# Side-chain substitutions in a minibinder against bacterial serine acetyltransferase

Target, bacterial serine acetyltransferase: MGENFFIDHGTGVVIGETCVIGSRVKIYQGVTLGAKSFELDEKGNPVKGIKRHPNIEDDVIIYSGATILGGDTTIGHHSVIGGNVWLTASVEPYSTVYNAQPSPIIKK

Starting minibinder: GRSNYDIMKAIAEQILDPKERERFLKIMEPKKDNLDDEDLVDLALAYINKVINKRGGAAELAALAKKQ

The predicted pose of the binder on its target:
Amino acid sequence: MGENFFIDHGTGVVIGETCVIGSRVKIYQGVTLGAKSFELDEKGNPVKGIKRHPNIEDDVIIYSGATILGGDTTIGHHSVIGGNVWLTASVEPYSTVYNAQPSPIIKK
Amino acid sequence: GRSNYDIMKAIAEQILDPKERERFLKIMEPKKDNLDDEDLVDLALAYINKVINKRGGAAELAALAKKQ
């Protein structure tokens, strides 16, 4: 992990072993950095020793409940990943990713 | 308490419908004895991702079943 890595309210955070995490990254509760796919060899055993978890560059903030998957998935530096986002593709530096959410329905 | 796999089951409950959750558990529960915790988590996420993306799910599930 890079220098000044920070987990705020880290309950339920899952970080895969092959993640590469830069400096000054902030990760909130319920964030998952995981595998996008799962490979088996011809004997039915998991393929070992492969990079399968995301790369998070410097100064990224990942808000609560976001899921980022894939060993080739890179979150470019200074990006913000919004809450509950499900992301399986790389984003350029200085990106902001968030869900398009409808307004809540209030029933009486 | 909660293992990382338990966290993956909670994610599955939030995202998958009841039939999808049933299939998820049928795939995942037998593998608990044969996969270490990290591989189990990776498989769970890969399965949930496949269901979300609606790609080739039946074919990939069949391939996983043949490997048992």
């Amino acid at each position: 992990m890079g220098e000044n890595f920070f987990i705020d309210h880290g309950t339920g955070v899952v970080i895969g072993e092959t993640c590469v995490i830069g400096s000054r990254v902030k990760i909130y509760q319920g964030v998952t950095l995981g595998a996008k796919s799962f490979e088996l060899d011809e004997k039915g055993n998991p393929v070992k020793g492969i990079k399968r978890h995301p790369n998070i560059e410097d100064d990224v903030i990942i808000y609560s409940g976001a899921t980022i998957l894939g060993g080739d998935t890179t979150i470019g530096h200074h990006s913000v990943i919004g809450g509950n986002v499900w992301l399986t593709a790389s984003v350029e530096p200085y990106s902001t990713v968030y869900n398009a959410q409808p307004s809540p329905i209030i029933k009486k | 308490g909660r293992s990382n796999y338990d966290i993956m089951k909670a994610i599955a409950e939030q995202i998958l419908d009841p039939k999808e959750r049933e299939r998820f558990l049928k795939i995942m529960e037998p593998k608990k004895d044969n996969l270490d915790d990290e591989d189990l988590v990776d498989l769970a996420l890969a399965y949930i991702n496949k269901v979300i993306n609606k790609r080739g799910g039946a074919a990939e599930l069949a391939a996983l079943a043949k490997k048992q």

All structures and effects on binding described here came from a predictive model, not from experiments.

## Methionine at 11, histidine at 67

With methionine in place of the binder's Ile11 and histidine in place of Lys67, the first mutant was more likely to bind, by the model, and became the current lead. Isoleucine had only grazed the target's Thr32 and Trp86, whereas the longer, flexible methionine packed against both. Binder Asp39 also gained a salt bridge to target Arg52. Position 67 made no lasting contact either way, suggesting that methionine mattered more.

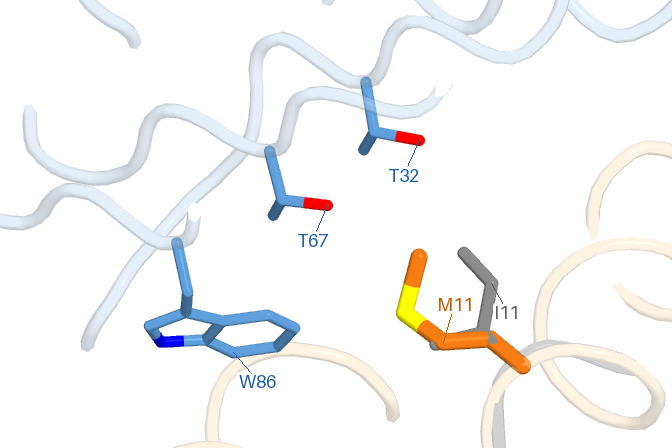
Methionine in place of Ile11 near target Thr32, Thr67 and Trp86, with the old side chain gray, the new one orange and target residues blue. The close-ups each come from a single predicted structure, whose polar contacts are dashed; the text goes by what most predictions agree on, which may be fewer bonds.

## Leucine at 7, arginine at 56

Leucine in place of Ile7 and arginine in place of Gly56 made predicted binding far less likely. Ile7 had rested on the target's Gly12 and Val14, while Gly56 had no stable partner. The mutant could not be placed reliably, and the old contacts did not explain why.

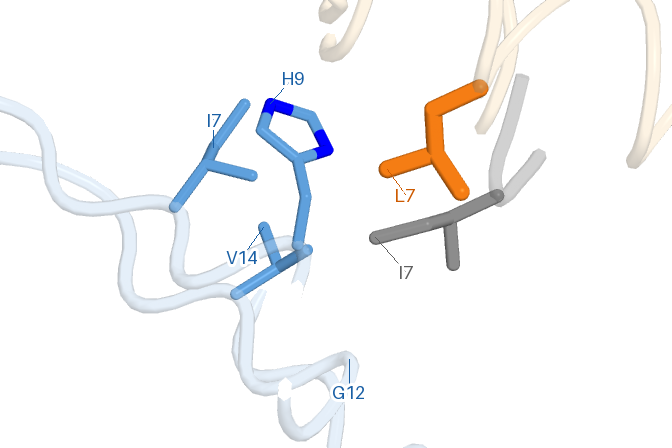
Leucine in place of binder Ile7 near target His9, Gly12 and Val14.

## Leucine at 7, lysine at 11, arginine at 14, methionine at 48

A mutant with leucine in place of Ile7, lysine in place of Met11, arginine in place of Gln14 and methionine in place of Ile48 was more likely to bind, by the model. Lys11 still packed on the target's Thr32 and added hydrogen bonds to Thr32 and Thr67. Its long chain and terminal amino group probably suited these threonines, which offer both methyl and hydroxyl groups.

Leu7 and Met48 preserved their predecessors' packing, on target Gly12 and Val14 and on Trp86 respectively, and Arg14 found no steady partner. Binder Met8 gained contact with Thr32, although Asp39 lost its bridge to target Arg52. All four substitutions passed into the current lead.

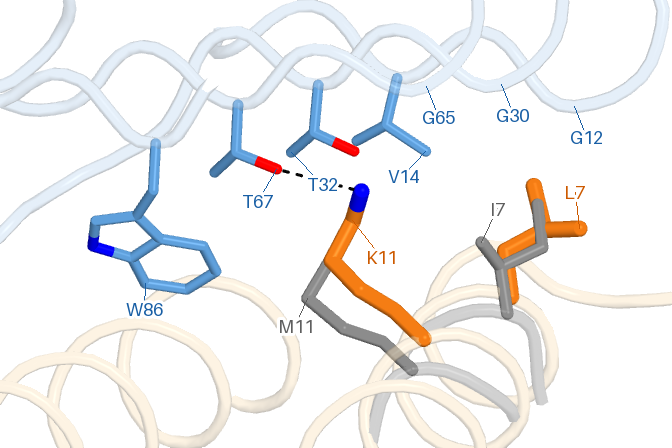
Lysine in place of Met11 and leucine in place of Ile7 near target Gly12, Val14, Thr32 and Thr67.

## Proline at 65, alanine at 66

Proline in place of Ala65 and alanine in place of Lys66 left the predicted likelihood of binding about the same. Neither position, near the end of the binder's third helix, engaged the target before or after. The current lead was retained.

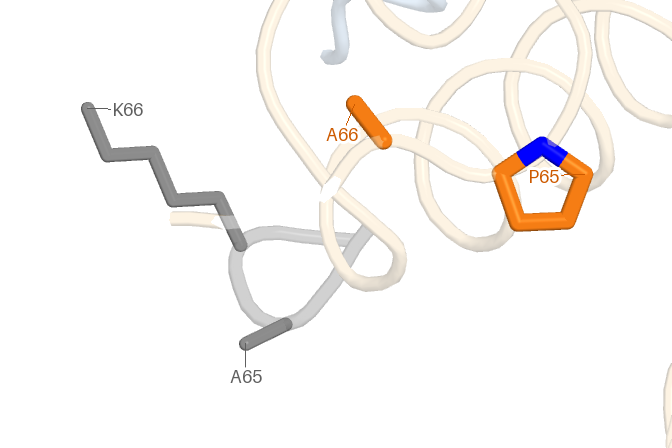
Proline in place of Ala65 and alanine in place of Lys66, with the old binder superimposed on the new pose and no target residue nearby.

## Tryptophan at 36, tyrosine at 38, valine at 39, glutamine at 42

Given tryptophan in place of Asp36, tyrosine in place of Glu38, valine in place of Asp39 and glutamine in place of Asp42, the binder was far less likely to bind, by the model. No dependable pose emerged. Asp36 and Asp39 had paired with the target's Lys48, and Asp42 with Arg52. Neutral side chains cannot form these salt bridges, a loss that probably outweighed any relief from removing Glu38's charge beside target Glu17.

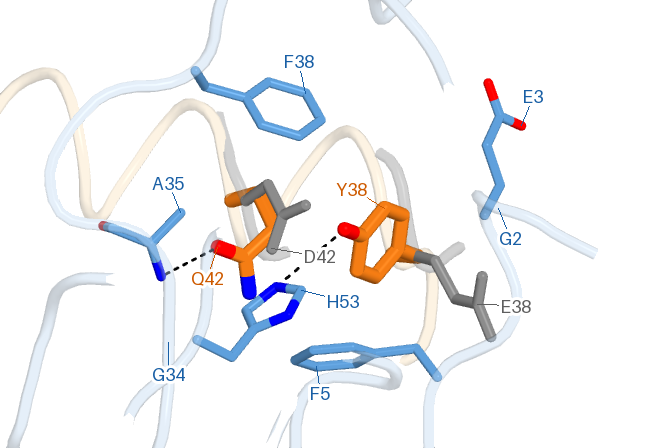
Glutamine in place of Asp42 and tyrosine in place of Glu38 near target Ala35, Phe38 and His53.

## Phenylalanine at 11 and 35, tryptophan at 45

Phenylalanine in place of both Lys11 and Leu35, with tryptophan in place of Leu45, sharply lowered the modelled chance of binding and left the pose uncertain. Leu35 had touched the target's Pro46, and Leu45 had fitted against Thr32, Gly34 and Leu69. Tryptophan may have fitted that strand surface poorly, and phenylalanine could not supply lysine's hydrogen bonds.

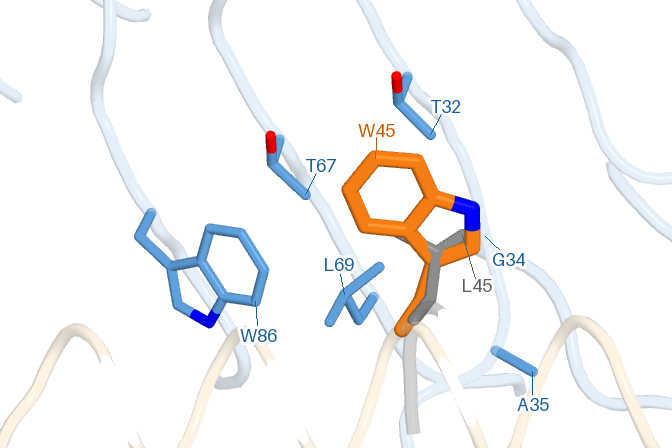
Tryptophan in place of Leu45, superimposed on the earlier design's pose, near target Thr32, Gly34 and Leu69.

## Glutamine at 11, threonine at 42, arginine at 67

The mutant carrying glutamine in place of Lys11, threonine in place of Asp42 and arginine in place of His67 was far less likely to bind, by the model. Gln11 hydrogen-bonded only to the target's Thr67. Thr42 still touched target Phe38 but lacked aspartate's salt bridge to Arg52 and hydrogen bond to His53. The binder shifted, and new salt bridges, from its Arg67 to target Glu92 and its Glu38 to Arg52, evidently did not compensate.

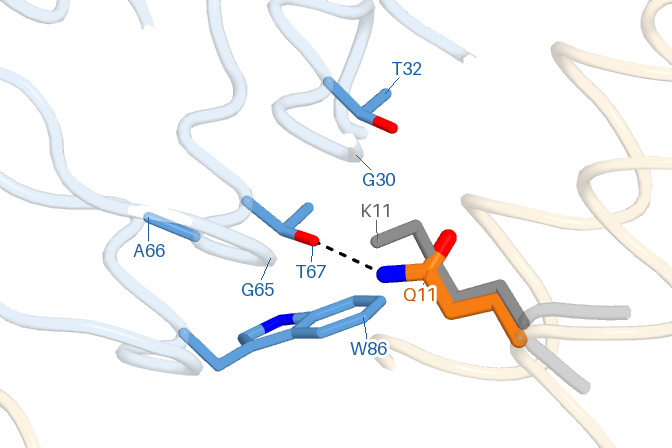
Glutamine in place of Lys11 near target Thr32 and Thr67.

## Tyrosine at 8, phenylalanine at 35, alanine at 38, glycine at 46

Tyrosine in place of Met8, phenylalanine in place of Leu35, alanine in place of Glu38 and glycine in place of Ala46 made binding far less likely in the model, with no trustworthy pose. Met8 had lain against the target's Val14 and Thr32, where a rigid ring may have been awkward. Glycine removed the methyl group that had met target Ser37 and Phe38, and may also have loosened the helix.

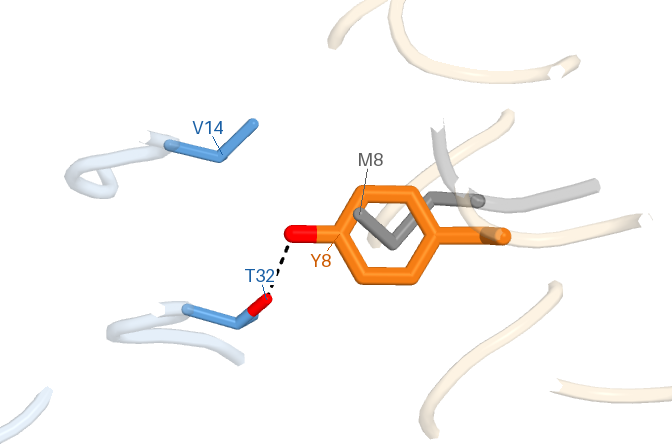
Tyrosine in place of Met8 near target Val14 and Thr32.

## Histidine at 11, serine at 45, alanine at 52

With histidine in place of Lys11, serine in place of Leu45 and alanine in place of Ile52, predicted binding became far less likely. His11 scarcely reached the target's Thr67, and Ala52 only brushed Trp86, on which isoleucine had packed. Ser45 exchanged leucine's packing for a hydrogen bond to the backbone of target Ala35. The pose moved, and binder Asn49 lost its hydrogen bond to Trp86. The shorter side chains apparently left the interface underfilled.

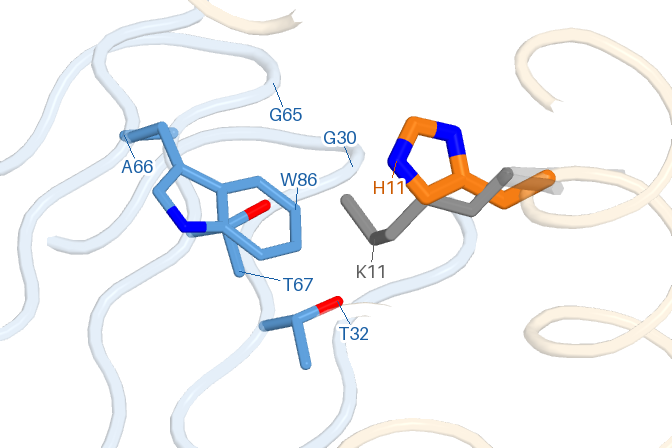
Histidine in place of Lys11 near target Thr32, Thr67 and Trp86.

## Serine at 4, arginine at 11, tyrosine at 45

Serine in place of Asn4, arginine in place of Lys11 and tyrosine in place of Leu45 gave a mutant far less likely to bind, by the model. Arg11 hydrogen-bonded to the target's Thr32 and Gly30 backbone, but not to Thr67. Tyr45 bonded to Thr32 and packed broadly, reaching Thr67, Leu69 and Trp86. Yet the binder moved: Ser4 hardly touched target Val14, and Leu7 and Met8 lost it. The bulkier residues may have made their contacts at the first helix's expense.

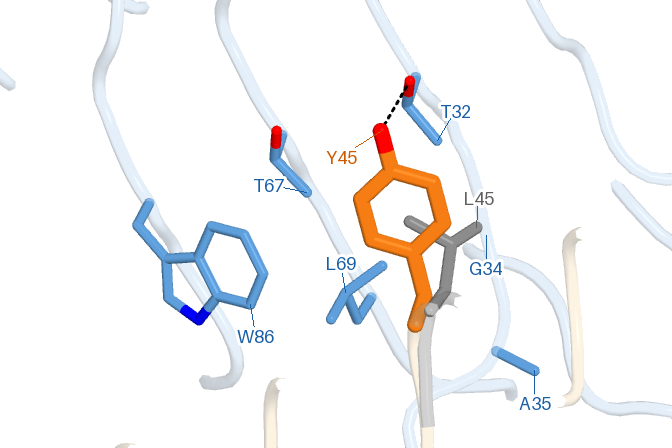
Tyrosine in place of Leu45 near target Thr32, Thr67, Leu69 and Trp86.

## Tyrosine at 14, threonine at 49

The model judged a mutant with tyrosine in place of Arg14 and threonine in place of Asn49 less likely to bind. Asparagine had packed on the target's Leu69 and hydrogen-bonded to Trp86 and the Lys36 backbone. Threonine, with less reach, merely skimmed them. Tyr14 found target Asn84, but binder Leu7 and Met8 lost Val14, and Ala46 lost Phe38.

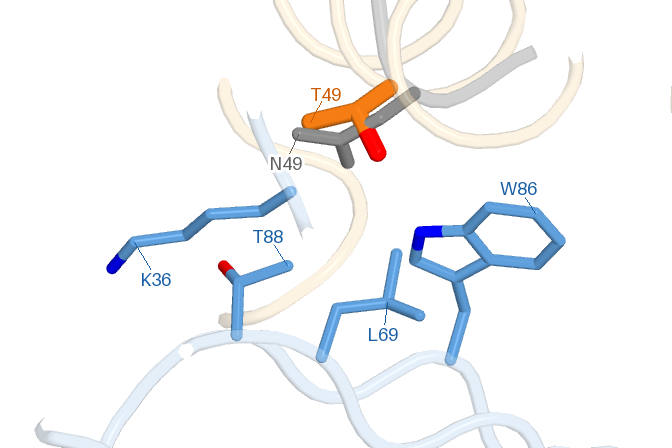
Threonine in place of Asn49 near target Lys36, Leu69, Trp86 and Thr88.

## Lysine at 38, histidine at 39, isoleucine at 45, leucine at 48

Lysine in place of Glu38, histidine in place of Asp39, isoleucine in place of Leu45 and leucine in place of Met48 greatly reduced the predicted likelihood of binding. No pose was convincing. Lysine might have complemented the target's Glu17, but histidine removed an acidic partner of Lys48. The reshaped hydrophobic residues may also have disturbed packing on target Leu69 and Trp86.

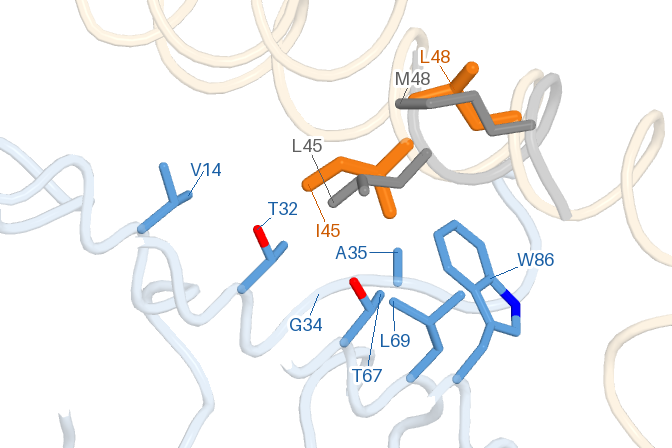
Isoleucine in place of Leu45 and leucine in place of Met48 near target Thr32, Leu69 and Trp86.

## Histidine at 11, lysine at 38, tyrosine at 42, phenylalanine at 48

A binder with histidine in place of Lys11, lysine in place of Glu38, tyrosine in place of Asp42 and phenylalanine in place of Met48 was far less likely to bind, by the model. Its placement was unresolved. Losing both Lys11's bonds to the target's threonines and Asp42's links to Arg52 and His53 was a plausible cause.

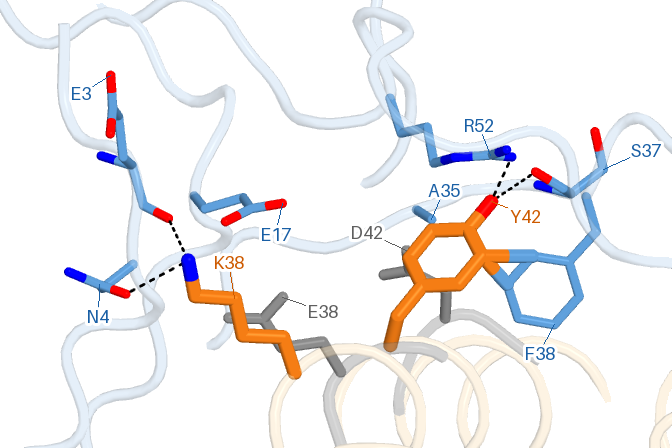
Tyrosine in place of Asp42 and lysine in place of Glu38 near target Glu17, Phe38 and Arg52.

## Valine at 8, threonine at 17, arginine at 56

Valine in place of Met8, threonine in place of Asp17 and arginine in place of Gly56 made binding more likely, by the model. Unlike glycine, Arg56 packed on the target's Trp86 and hydrogen-bonded to its backbone. Val8 kept target Val14 but gave up Thr32, while Lys11 lost its packing on Thr32 and gained a bond to the target's Ala66 backbone. Position 17 remained without a steady contact.

This mutant became the current lead. It contained both Leu7 and Arg56, the pair that had fared badly earlier, so their effect apparently depended on the surrounding sequence.

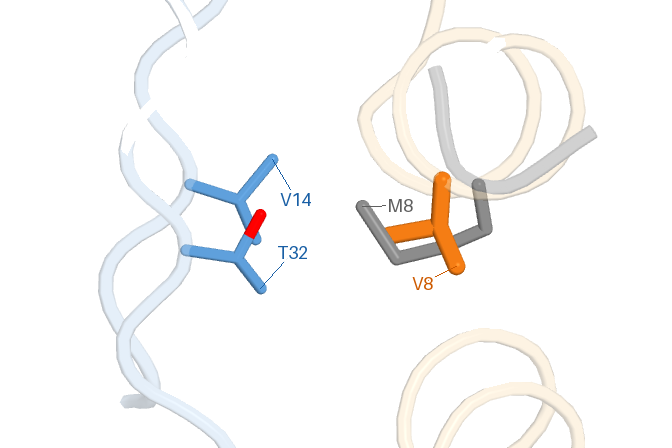
Valine in place of Met8 near target Val14 and Thr32.

## Glycine at 42, phenylalanine at 43, glutamine at 56

With glycine in place of Asp42, phenylalanine in place of Leu43 and glutamine in place of Arg56, the mutant was less likely to bind, by the model. Phe43 packed on the target's Phe38 as leucine had. Glycine, however, forfeited the bonds to target Arg52 and His53, and Gln56 no longer held Trp86. Binder Lys11 and Leu35 also lost their contacts with Ala66 and Pro46, respectively.

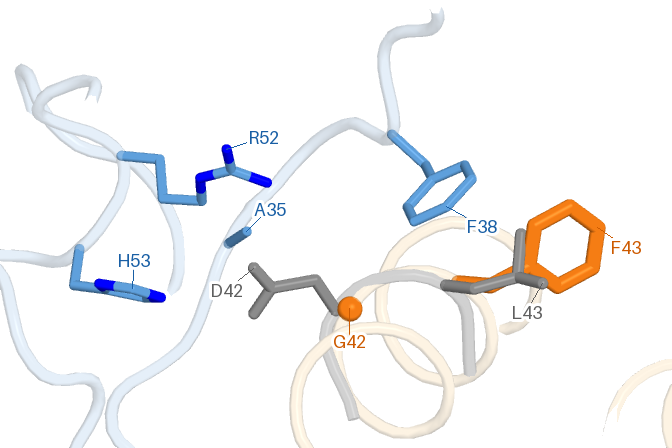
Glycine in place of Asp42 and phenylalanine in place of Leu43 near target Phe38, Arg52 and His53.

## Leucine at 15, phenylalanine at 35, isoleucine at 41, asparagine at 43

Leucine in place of Ile15, phenylalanine in place of Leu35, isoleucine in place of Val41 and asparagine in place of Leu43 lowered the modelled likelihood of binding. Leu15 still met the target's Trp86, Ile41 still only grazed Val14, and Phe35 added Phe38 to its Pro46 contact. Polar Asn43 may have suited the Phe38 ring less well, and Lys11 lost its bond to target Ala66, but the contacts gave no clear explanation.

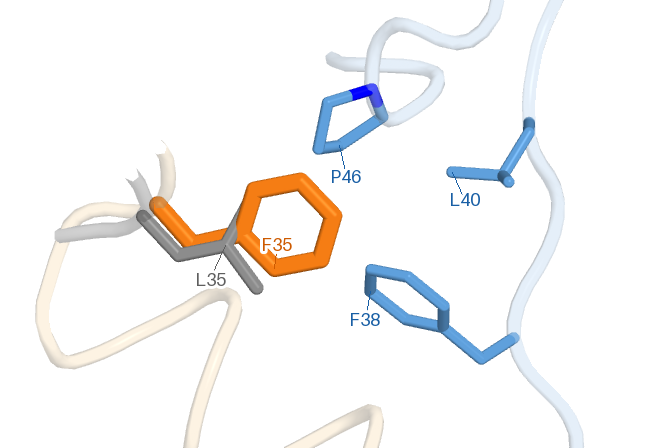
Phenylalanine in place of Leu35 near target Phe38, Leu40 and Pro46.

## What the predictions favored

The best design overall carried Leu7, Val8, Lys11, Arg14, Thr17, Met48, Arg56 and His67. By the model, it was far more likely to bind than the starting design.

Final minibinder: GRSNYDLVKAKAERILTPKERERFLKIMEPKKDNLDDEDLVDLALAYMNKVINKRRGAAELAALAKHQ

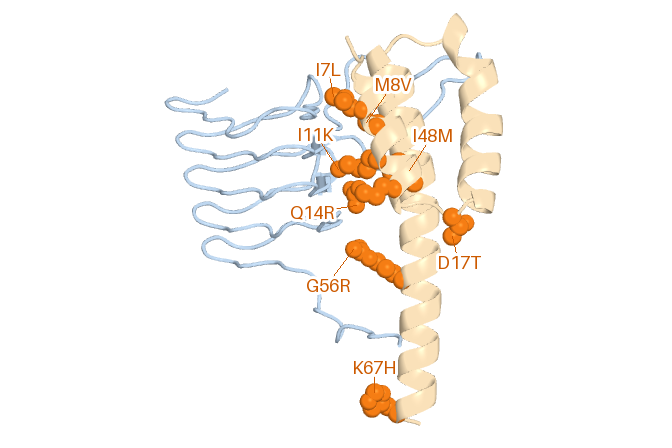
The final complex, with the target pale blue, the binder pale orange and side chains that differ from the start as orange spheres.

Because substitutions came in groups, preferences at single positions remained inferences. The predictions favored lysine at binder position 11, which in the final complex hydrogen-bonded to the target's Thr32 and Thr67 and the backbones of Gly30, Gly65 and Ala66. They favored aspartates at 36, 39 and 42 opposite target Lys48 and Arg52, and asparagine at 49 to link Lys36 and Trp86.

Around these polar contacts, the model preferred aliphatic side chains: Leu7 and Val8 on the target's Val14, Leu35 on Pro46, Leu43 and Ala46 on Phe38, and Leu45 on Thr32 and Leu69. Target Trp86 was best served by Ile15, Met48 and Ile52, joined by Arg56. The predictions argued against removing those aspartates, replacing Lys11 or Leu45, shortening the side chains that reached Trp86, or introducing aromatic rings where aliphatic residues already fitted.